# Side chain changes in a minibinder against a DUF302 protein

The target is a DUF302 domain-containing protein, and this sequence may cover just one domain of it: MYNYKKPVTLSYADAVTKVKDELKKEGFGVLTEIDVRQTLKTKLDVDFDDYIILGACNPPLAYQALTAERDIGVLLPCNVVVYVQGGKTFISAVLPTVQLGKVGNPKLLPIAEQVESKLKKVVDAAAR

The starting binder is a 66-residue minibinder: GNLSEEEREEIRRTIAFYEEFRANLMQLLKDEEAKPGPDEDWIEALQIVIAETQARINELYAQLAQ

In silico complex, binder last:
């Protein structure tokens, strides 16, 4: 399974704020944001539920990943999404041990495990 | 403990990757500290990850001791 997902009791807006705060505590900056609902309305004039993609980067871990595997940037940054479905808000983060494990470079192992541990902490904290 | 020799060898390989990773971070820290205008935020970020890496290495060694 490529993701770690939990439902949350927070509103969508509060969950987005909470995820950003928890990411910062774990040393991540949010480098990219894609507001999917707004993008689909703007580009296609279609209605979609609230959905945001946050591209999170922990600089020492990202630096080591790019040093170990220069093409790894096609799989970066690490995404965390917040979305609404069926009236419920969810937070879902990528599992780097699954995604980066496909690369077959064992030097990525400490990086993937540490990023994954941190992202699970973010999801868990935001879900409580 | 209950670990097979194969499982123990896998833990030893994992430790080796973490130790190499820690050594690389330590070199980055040394290089930054040697600069005339070191980036304090970068130094702090490196120190945090180095400490966390050492903690993981210690956990892995504890698994071998069981």
């Amino acid at each position: 399974m490529y993701n770690y997902k939990k439902p949350v009791t927070l509103s969508y807006a509060d969950a987005v704020t909470k995820v950003k705060d928890e990411l910062k505590k774990e040393g991540f900056g949010v480098l990219t944001e894609i507001d999917v609902r707004q993008t689909l309305k703007t580009k296609l004039d279609v209605d979609f539920d609230d959905y945001i993609i946050l591209g999170a980067c922990n600089p020492p871990l990202a630096y080591q990943a790019l040093t170990a595997e220069r093409d790894i940037g096609v799989l970066l940054p690490c995404n965390v999404v917040v979305y609404v479905q069926g009236g419920k808000t969810f937070i879902s983060a990528v599992l780097p041990t699954v995604q980066l494990g496909k690369v077959g470079n064992p030097k990525l192992l400490p990086i993937a495990e540490q990023v994954e541990s941190k992202l699970k902490k973010v999801v868990d904290a935001a879900a409580r | 403990g209950n670990l097979s020799e194969e499982e123990r060898e896998e833990i030893r390989r994992t430790i080796a990757f973490y130790e190499e990773f820690r050594a690389n971070l330590m070199q980055l820290l040394k290089d930054e500290e040697a600069k005339p205008g070191p980036d304090e935020d970068w130094i702090e970020a490196l120190q945090i990850v180095i400490a966390e890496t050492q903690a993981r290495i210690n956990e892995l060694y504890a698994q071998l001791a069981q």

The site is helical and has two parts: target P59, P60, L61, Y63 and Q64, and a stretch from target P106 to K118 that mixes nonpolar and polar side chains. Binder helices 1 and 2 lie against it. All structures and effects here come from a prediction model, so real binding may differ.

Each variant is built on the best design so far, the working design, and compared with it. Changes are always in the binder.

## 1. L28->A

L28, on helix 1, rests against target Y63. With alanine there, predicted affinity holds steady, and the working design stays. A28 only grazes target Y63 and Q64, and binder T14 loses target L109, so neither original contact seems essential.

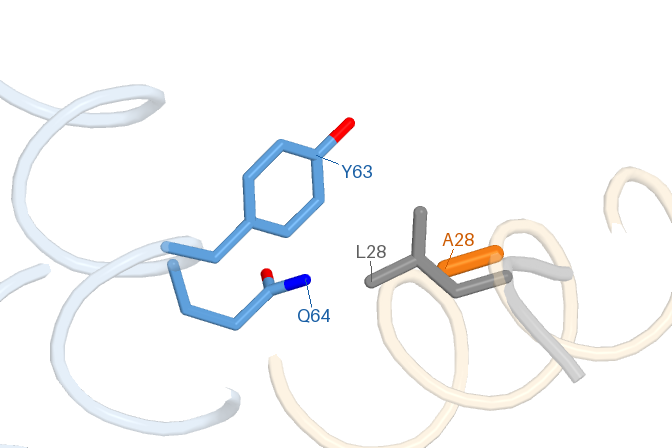
L28->A beside target Y63 and Q64, with the old side chain gray, the new one orange and target residues blue. Only one of the repeated predictions is pictured each time, with dashes for its possible hydrogen bonds; the text goes by what most predictions agree on, which may be fewer bonds.

## 2. V49->T

V49, on helix 2, contacts target P60 and L61. With threonine, the complex should be about as stable as before, and the change is not kept. Threonine has nearly valine's shape, which probably explains why both contacts survive. The backbone of binder F21 also gains a hydrogen bond to target Q64.

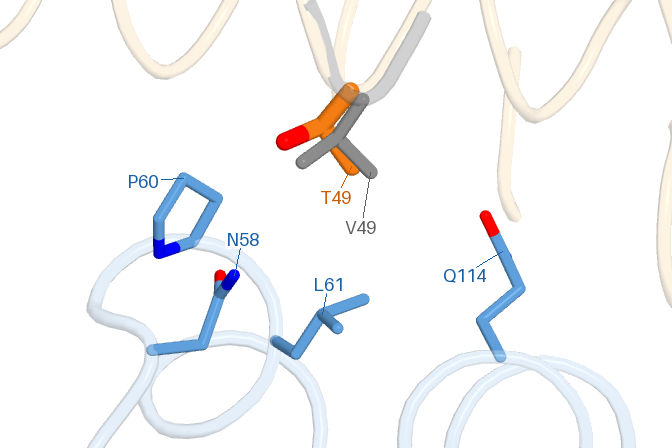
V49->T with target N58, P60, L61 and Q114.

## 3. F17->L

F17, on helix 1, lies against target P106 and P110. The computed outcome with leucine is strongly positive for binding, and this becomes the working design. L17 keeps both prolines and adds target L109, although binder T14 loses L109 and binder Y18 stops leaning on target E113. A branched aliphatic side chain likely fits this nonpolar patch better than a flat ring.

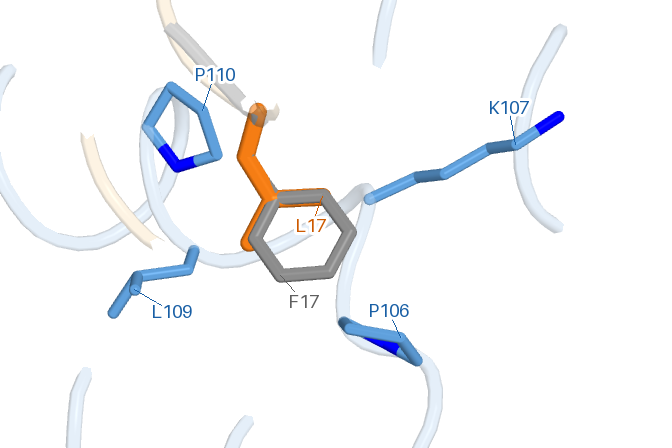
F17->L with target P106, K107, L109 and P110.

## 4. L17->W

L17 touches target P106, L109 and P110. Tryptophan is predicted to be very unfavorable, so leucine stays. W17 keeps the prolines but trades L109 for target K107. Binder T14 and Y18 recover their earlier contacts and binder R56 pairs with target E113, without making up the loss. Like phenylalanine, this ring misses L109, again suggesting a poor fit for aromatics.

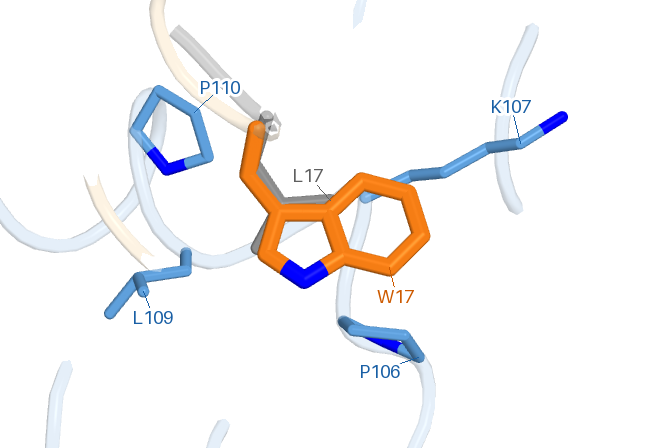
L17->W with target P106, K107, L109 and P110.

## 5. F21->Y

F21, on helix 1, spans both parts of the site, touching target L61, Q64, P110 and I111. With tyrosine introduced, predicted affinity falls, and the change is dropped. Y21 loses L61 and hydrogen bonds to target Q114. Binder E52 also bonds to Q114, while binder T53 lets go of it and binder W42 loses target Y63. The hydroxyl probably sits badly in this largely nonpolar spot.

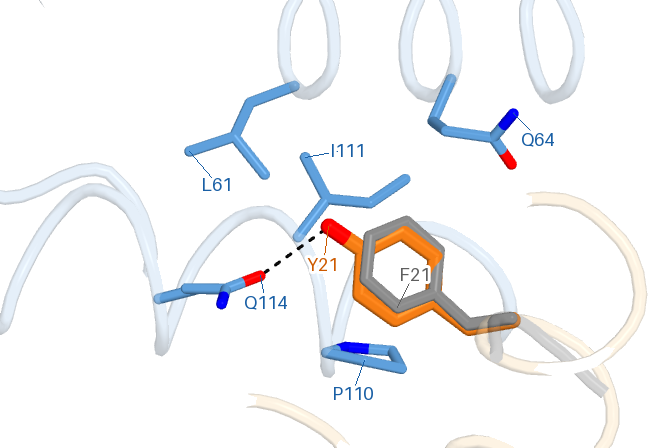
F21->Y with target L61, Q64, P110, I111 and Q114.

## 6. E32->S + V49->T

E32, on helix 1, has no lasting target contact, while V49 meets target P60 and L61. Modelled affinity rises with this pair, and both changes enter the working design. S32 also stays clear of the target and T49 keeps valine's partners, so the contacts don't explain the gain. V49->T alone was neutral, but that was before F17->L, so neither change can take sole credit.

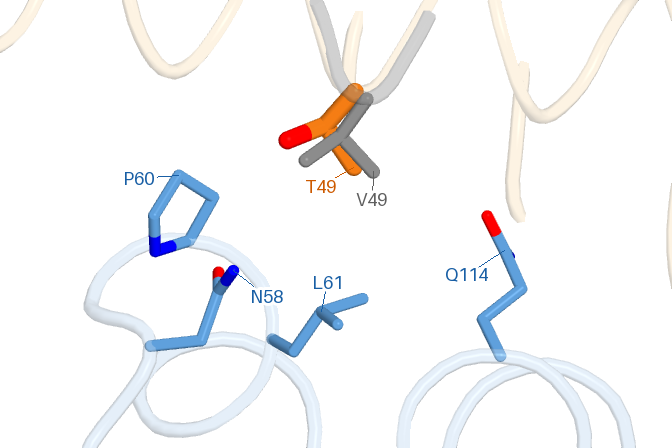
V49->T with target N58, P60, L61 and Q114.

## 7. A45->G

A45, on helix 2, sits against target P60. With glycine, the complex is expected to be much less stable, so alanine remains. G45 hardly reaches P60, and binder T49 loses it too. The methyl group probably helps seat the helix on the proline, and glycine may also weaken the helix itself.

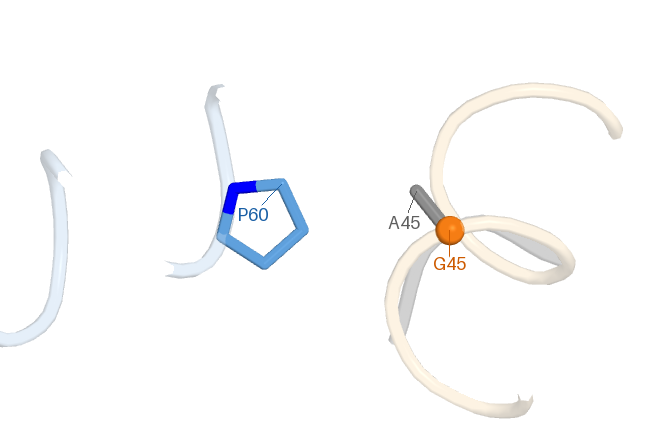
A45->G with target P60.

## 8. Y18->D

Y18, on helix 1, contacts target P110 and E113 and hydrogen bonds to the latter. Aspartate computes as strongly negative for binding and is not kept. D18 loses these contacts and puts a negative charge near E113. Lost packing and repulsion probably both hurt, despite a new salt bridge from binder R56 to E113.

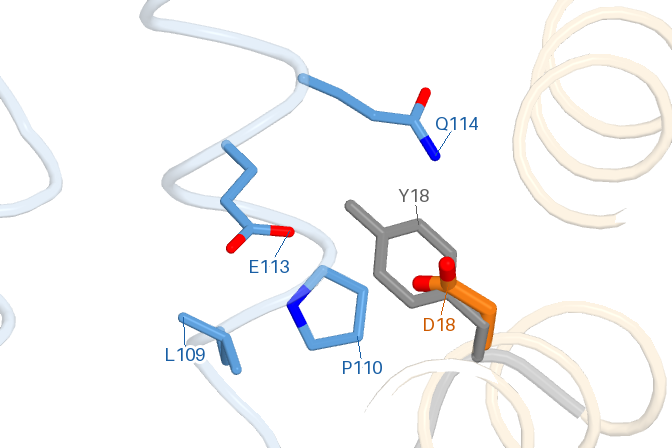
Y18->D with target L109, P110, E113 and Q114.

## 9. N24->S

N24, on helix 1, just brushes target Q64. Serine is neutral for predicted binding, so the working design stands. S24 is equally marginal, which suggests that little depends on this contact.

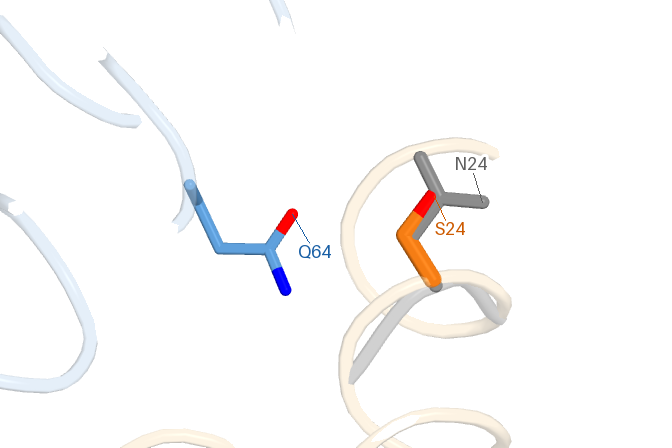
N24->S with target Q64.

## 10. Y18->H + A45->L

Y18 meets target P110 and E113, and A45 meets target P60. With both replaced, predicted affinity drops, and the pair is discarded. H18 keeps P110 and the hydrogen bond to E113 but makes less contact with that glutamate, which binder R56 now pairs with. L45 touches P60, while binder T49 no longer does. The smaller ring, crowding by leucine, or both could be responsible.

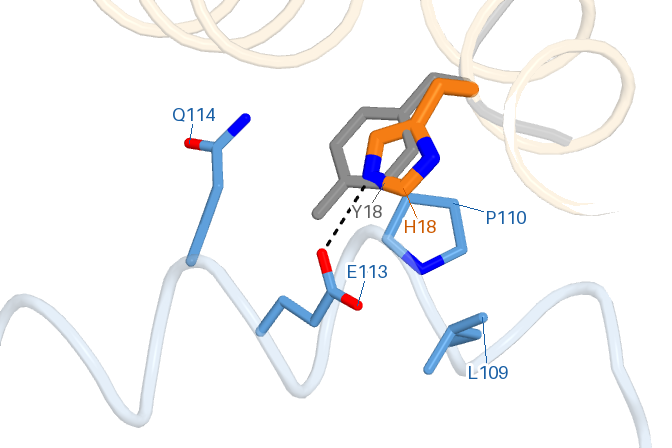
Y18->H with target L109, P110, E113 and Q114.

## 11. E10->R

E10, on helix 1, makes no regular contact with the target. Reversing its charge leaves modelled affinity about level, and glutamate stays. R10 finds no partner either, presumably because the position lies outside the interface.

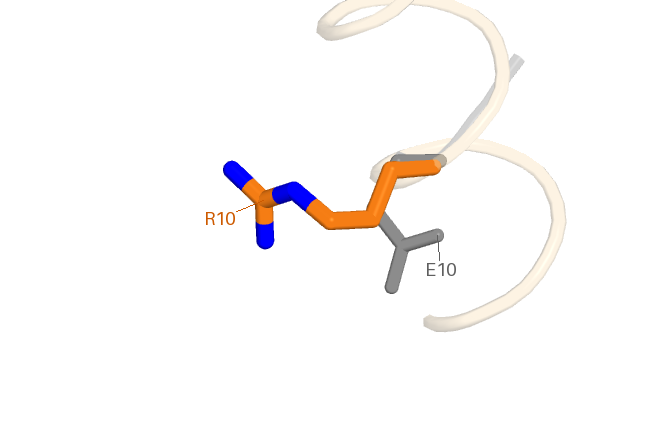
E10->R, with no target residue near enough to be drawn.

## 12. T53->A

T53, on helix 2, hydrogen bonds to target Q114. With alanine, the complex is expected to be more stable, and this becomes the working design. A53 has no lasting target contact, but binder Y18 now hydrogen bonds to Q114 and binder R56 forms a salt bridge with target E113. Removing threonine may free Q114 for a better partner, and alanine also suits a helix better.

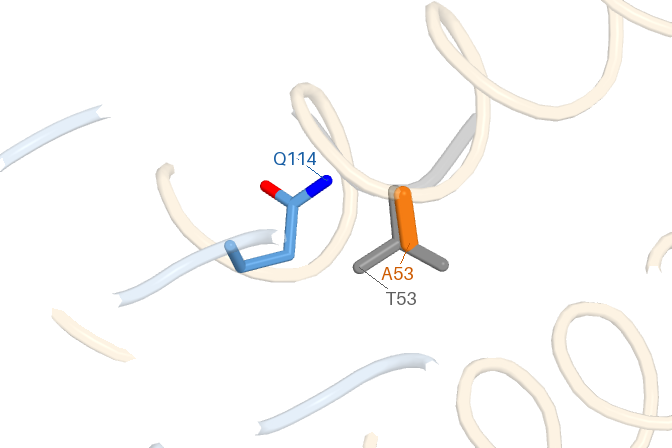
T53->A with target Q114.

## 13. E10->R + L28->V

E10 is out of contact with the target, and L28 leans on target Y63. The computed outcome is flat, so neither change is adopted. R10 still touches nothing, and V28 keeps Y63. As with alanine earlier, position 28 seems to tolerate a smaller side chain.

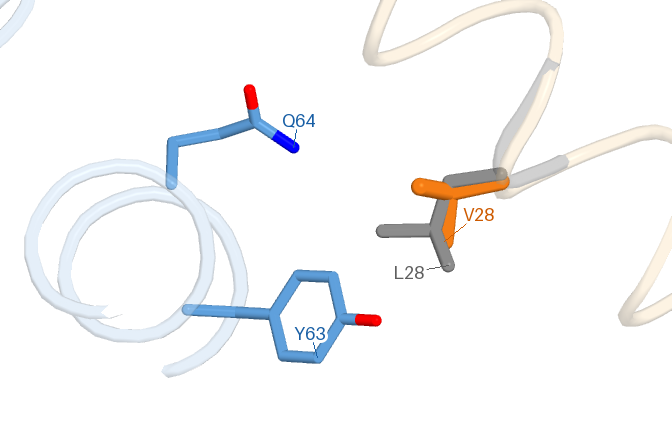
L28->V with target Y63 and Q64.

## 14. L46->T + E52->T

On helix 2, L46 contacts target P60 and E52 forms a salt bridge with target K118. The pair is unfavorable for predicted binding and is left out. T46 scarcely reaches P60, and T52 gives up the bridge and rests against target Q114.

Other contacts shift too: binder L17 moves from target L109 to K107, binder Y18 loses its bond to Q114, and binder W42 loses target P59, though binder F21 gains contacts with target Q64 and Q114. Reduced packing or the missing charge could each explain the decline.

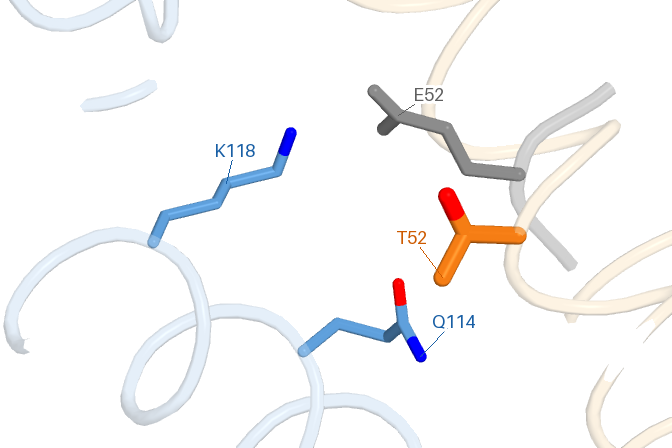
E52->T with target Q114 and K118.

## 15. L46->F

L46 lies against target P60. With phenylalanine introduced, predicted affinity falls sharply, so leucine is retained. F46 still touches P60, and binder L28 now does too. However, binder L17 trades target L109 for K107, binder F21 trades target Q64 for Q114, and binder W42 loses target Y63. The bulkier ring probably shifts how both helices sit.

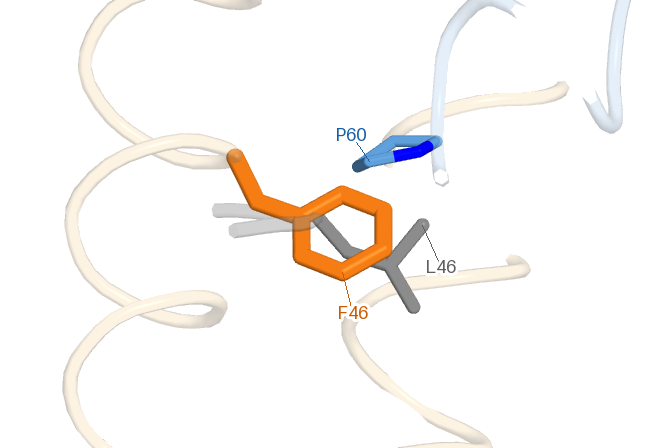
L46->F with target P60.

## 16. N24->S

N24 still only grazes target Q64, now in a design carrying A53. Serine again leaves modelled affinity steady and is not kept. This time S24 hydrogen bonds to Q64, but such a bond may do little more than replace one to water.

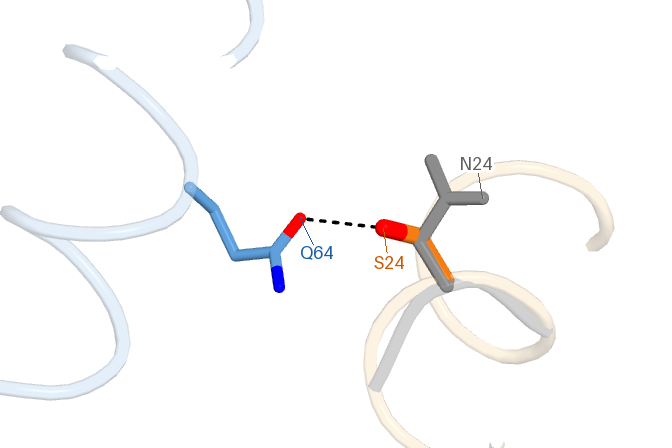
N24->S with target Q64.

## 17. F21->M

F21 contacts target L61, Q64, P110 and I111. With methionine, the complex should be about as stable as before, and phenylalanine stays. M21 keeps only P110 and I111, binder W42 loses target Y63, and binder E20 gains packing against target K107. Since tyrosine loses some of the same contacts and fares worse, nonpolar character may matter more here than the ring.

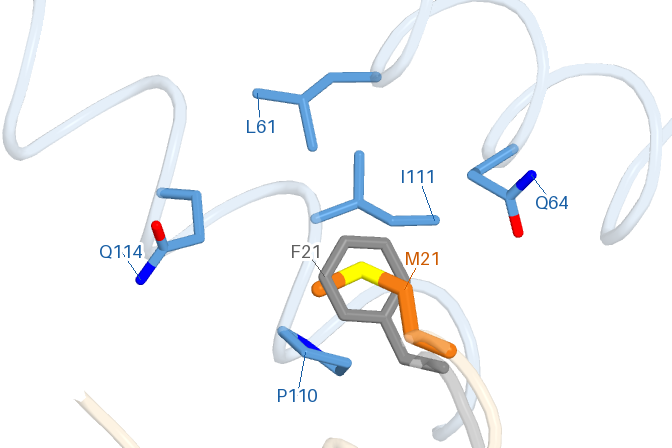
F21->M with target L61, Q64, P110, I111 and Q114.

## 18. N24->L + T49->M

N24 brushes target Q64, and T49 touches target P60 and L61. The computed result is strongly negative for binding, and both changes are dropped. L24 and M49 keep the same partners and binder Y18 gains packing on target E113, but binder A45 loses P60 and binder W42 loses target Y63. The longer methionine may push helix 2 away, although leucine's share can't be separated.

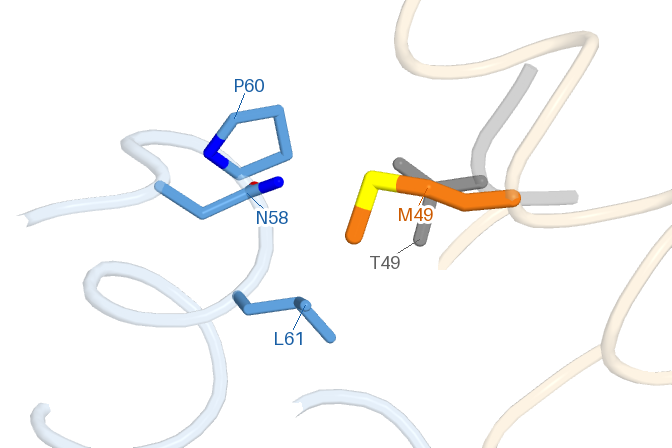
T49->M with target N58, P60 and L61.

## 19. E33->Q

E33, on helix 1, has no persistent target contact. Glutamine is predicted to be neutral, and the working design is unchanged. Q33 makes no contact either, so this charge seems to matter little.

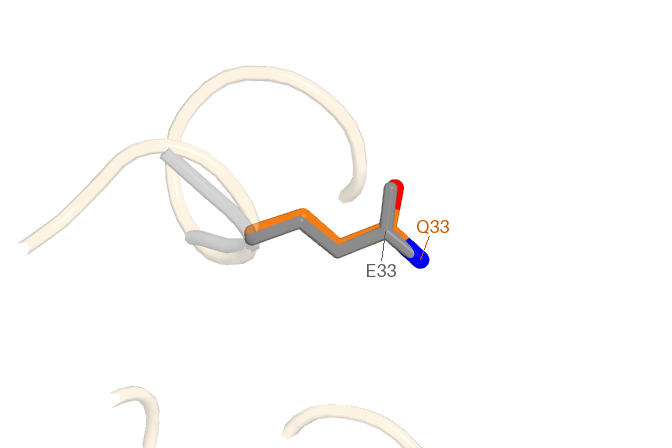
E33->Q, with no target residue near enough to be drawn.

## The final design

The best design is variant 12, carrying F17->L + E32->S + V49->T + T53->A: GNLSEEEREEIRRTIALYEEFRANLMQLLKDSEAKPGPDEDWIEALQITIAEAQARINELYAQLAQ

It is predicted to bind far better than the start, and its interface is modelled with confidence.

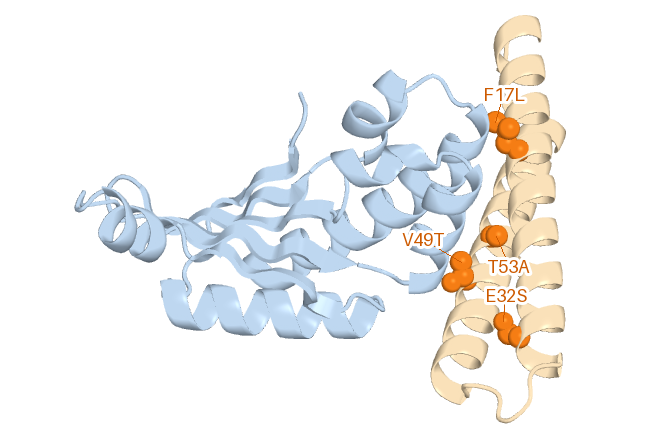
The final complex, with the target pale blue, the binder pale orange and side chains that differ from the start as orange spheres.

## What this target wants

The predictions favor nonpolar side chains of well-matched size around the target's prolines. On binder helix 1, that means leucine rather than an aromatic at 17, against target P106, L109 and P110. Position 21 takes phenylalanine or methionine against target P110 and I111, but tyrosine does worse. Binder Y18 covers P110 and bonds to target E113 and Q114, and aspartate there is best avoided.

On helix 2, binder W42, A45, L46 and T49 gather around target P60. The predictions favor keeping alanine at 45, leucine at 46 and a compact threonine or valine at 49. Avoid glycine at 45 and phenylalanine at 46, and be wary of longer side chains at 45 and 49, though these were only tried alongside other changes. At 53, alanine is preferred to threonine despite the lost hydrogen bond.

Binder E20, E52 and R56 pair with target K107, K118 and E113 respectively, though none was changed alone. Binder positions 10, 24, 28 and 33 show little predicted preference among the residues tried there singly.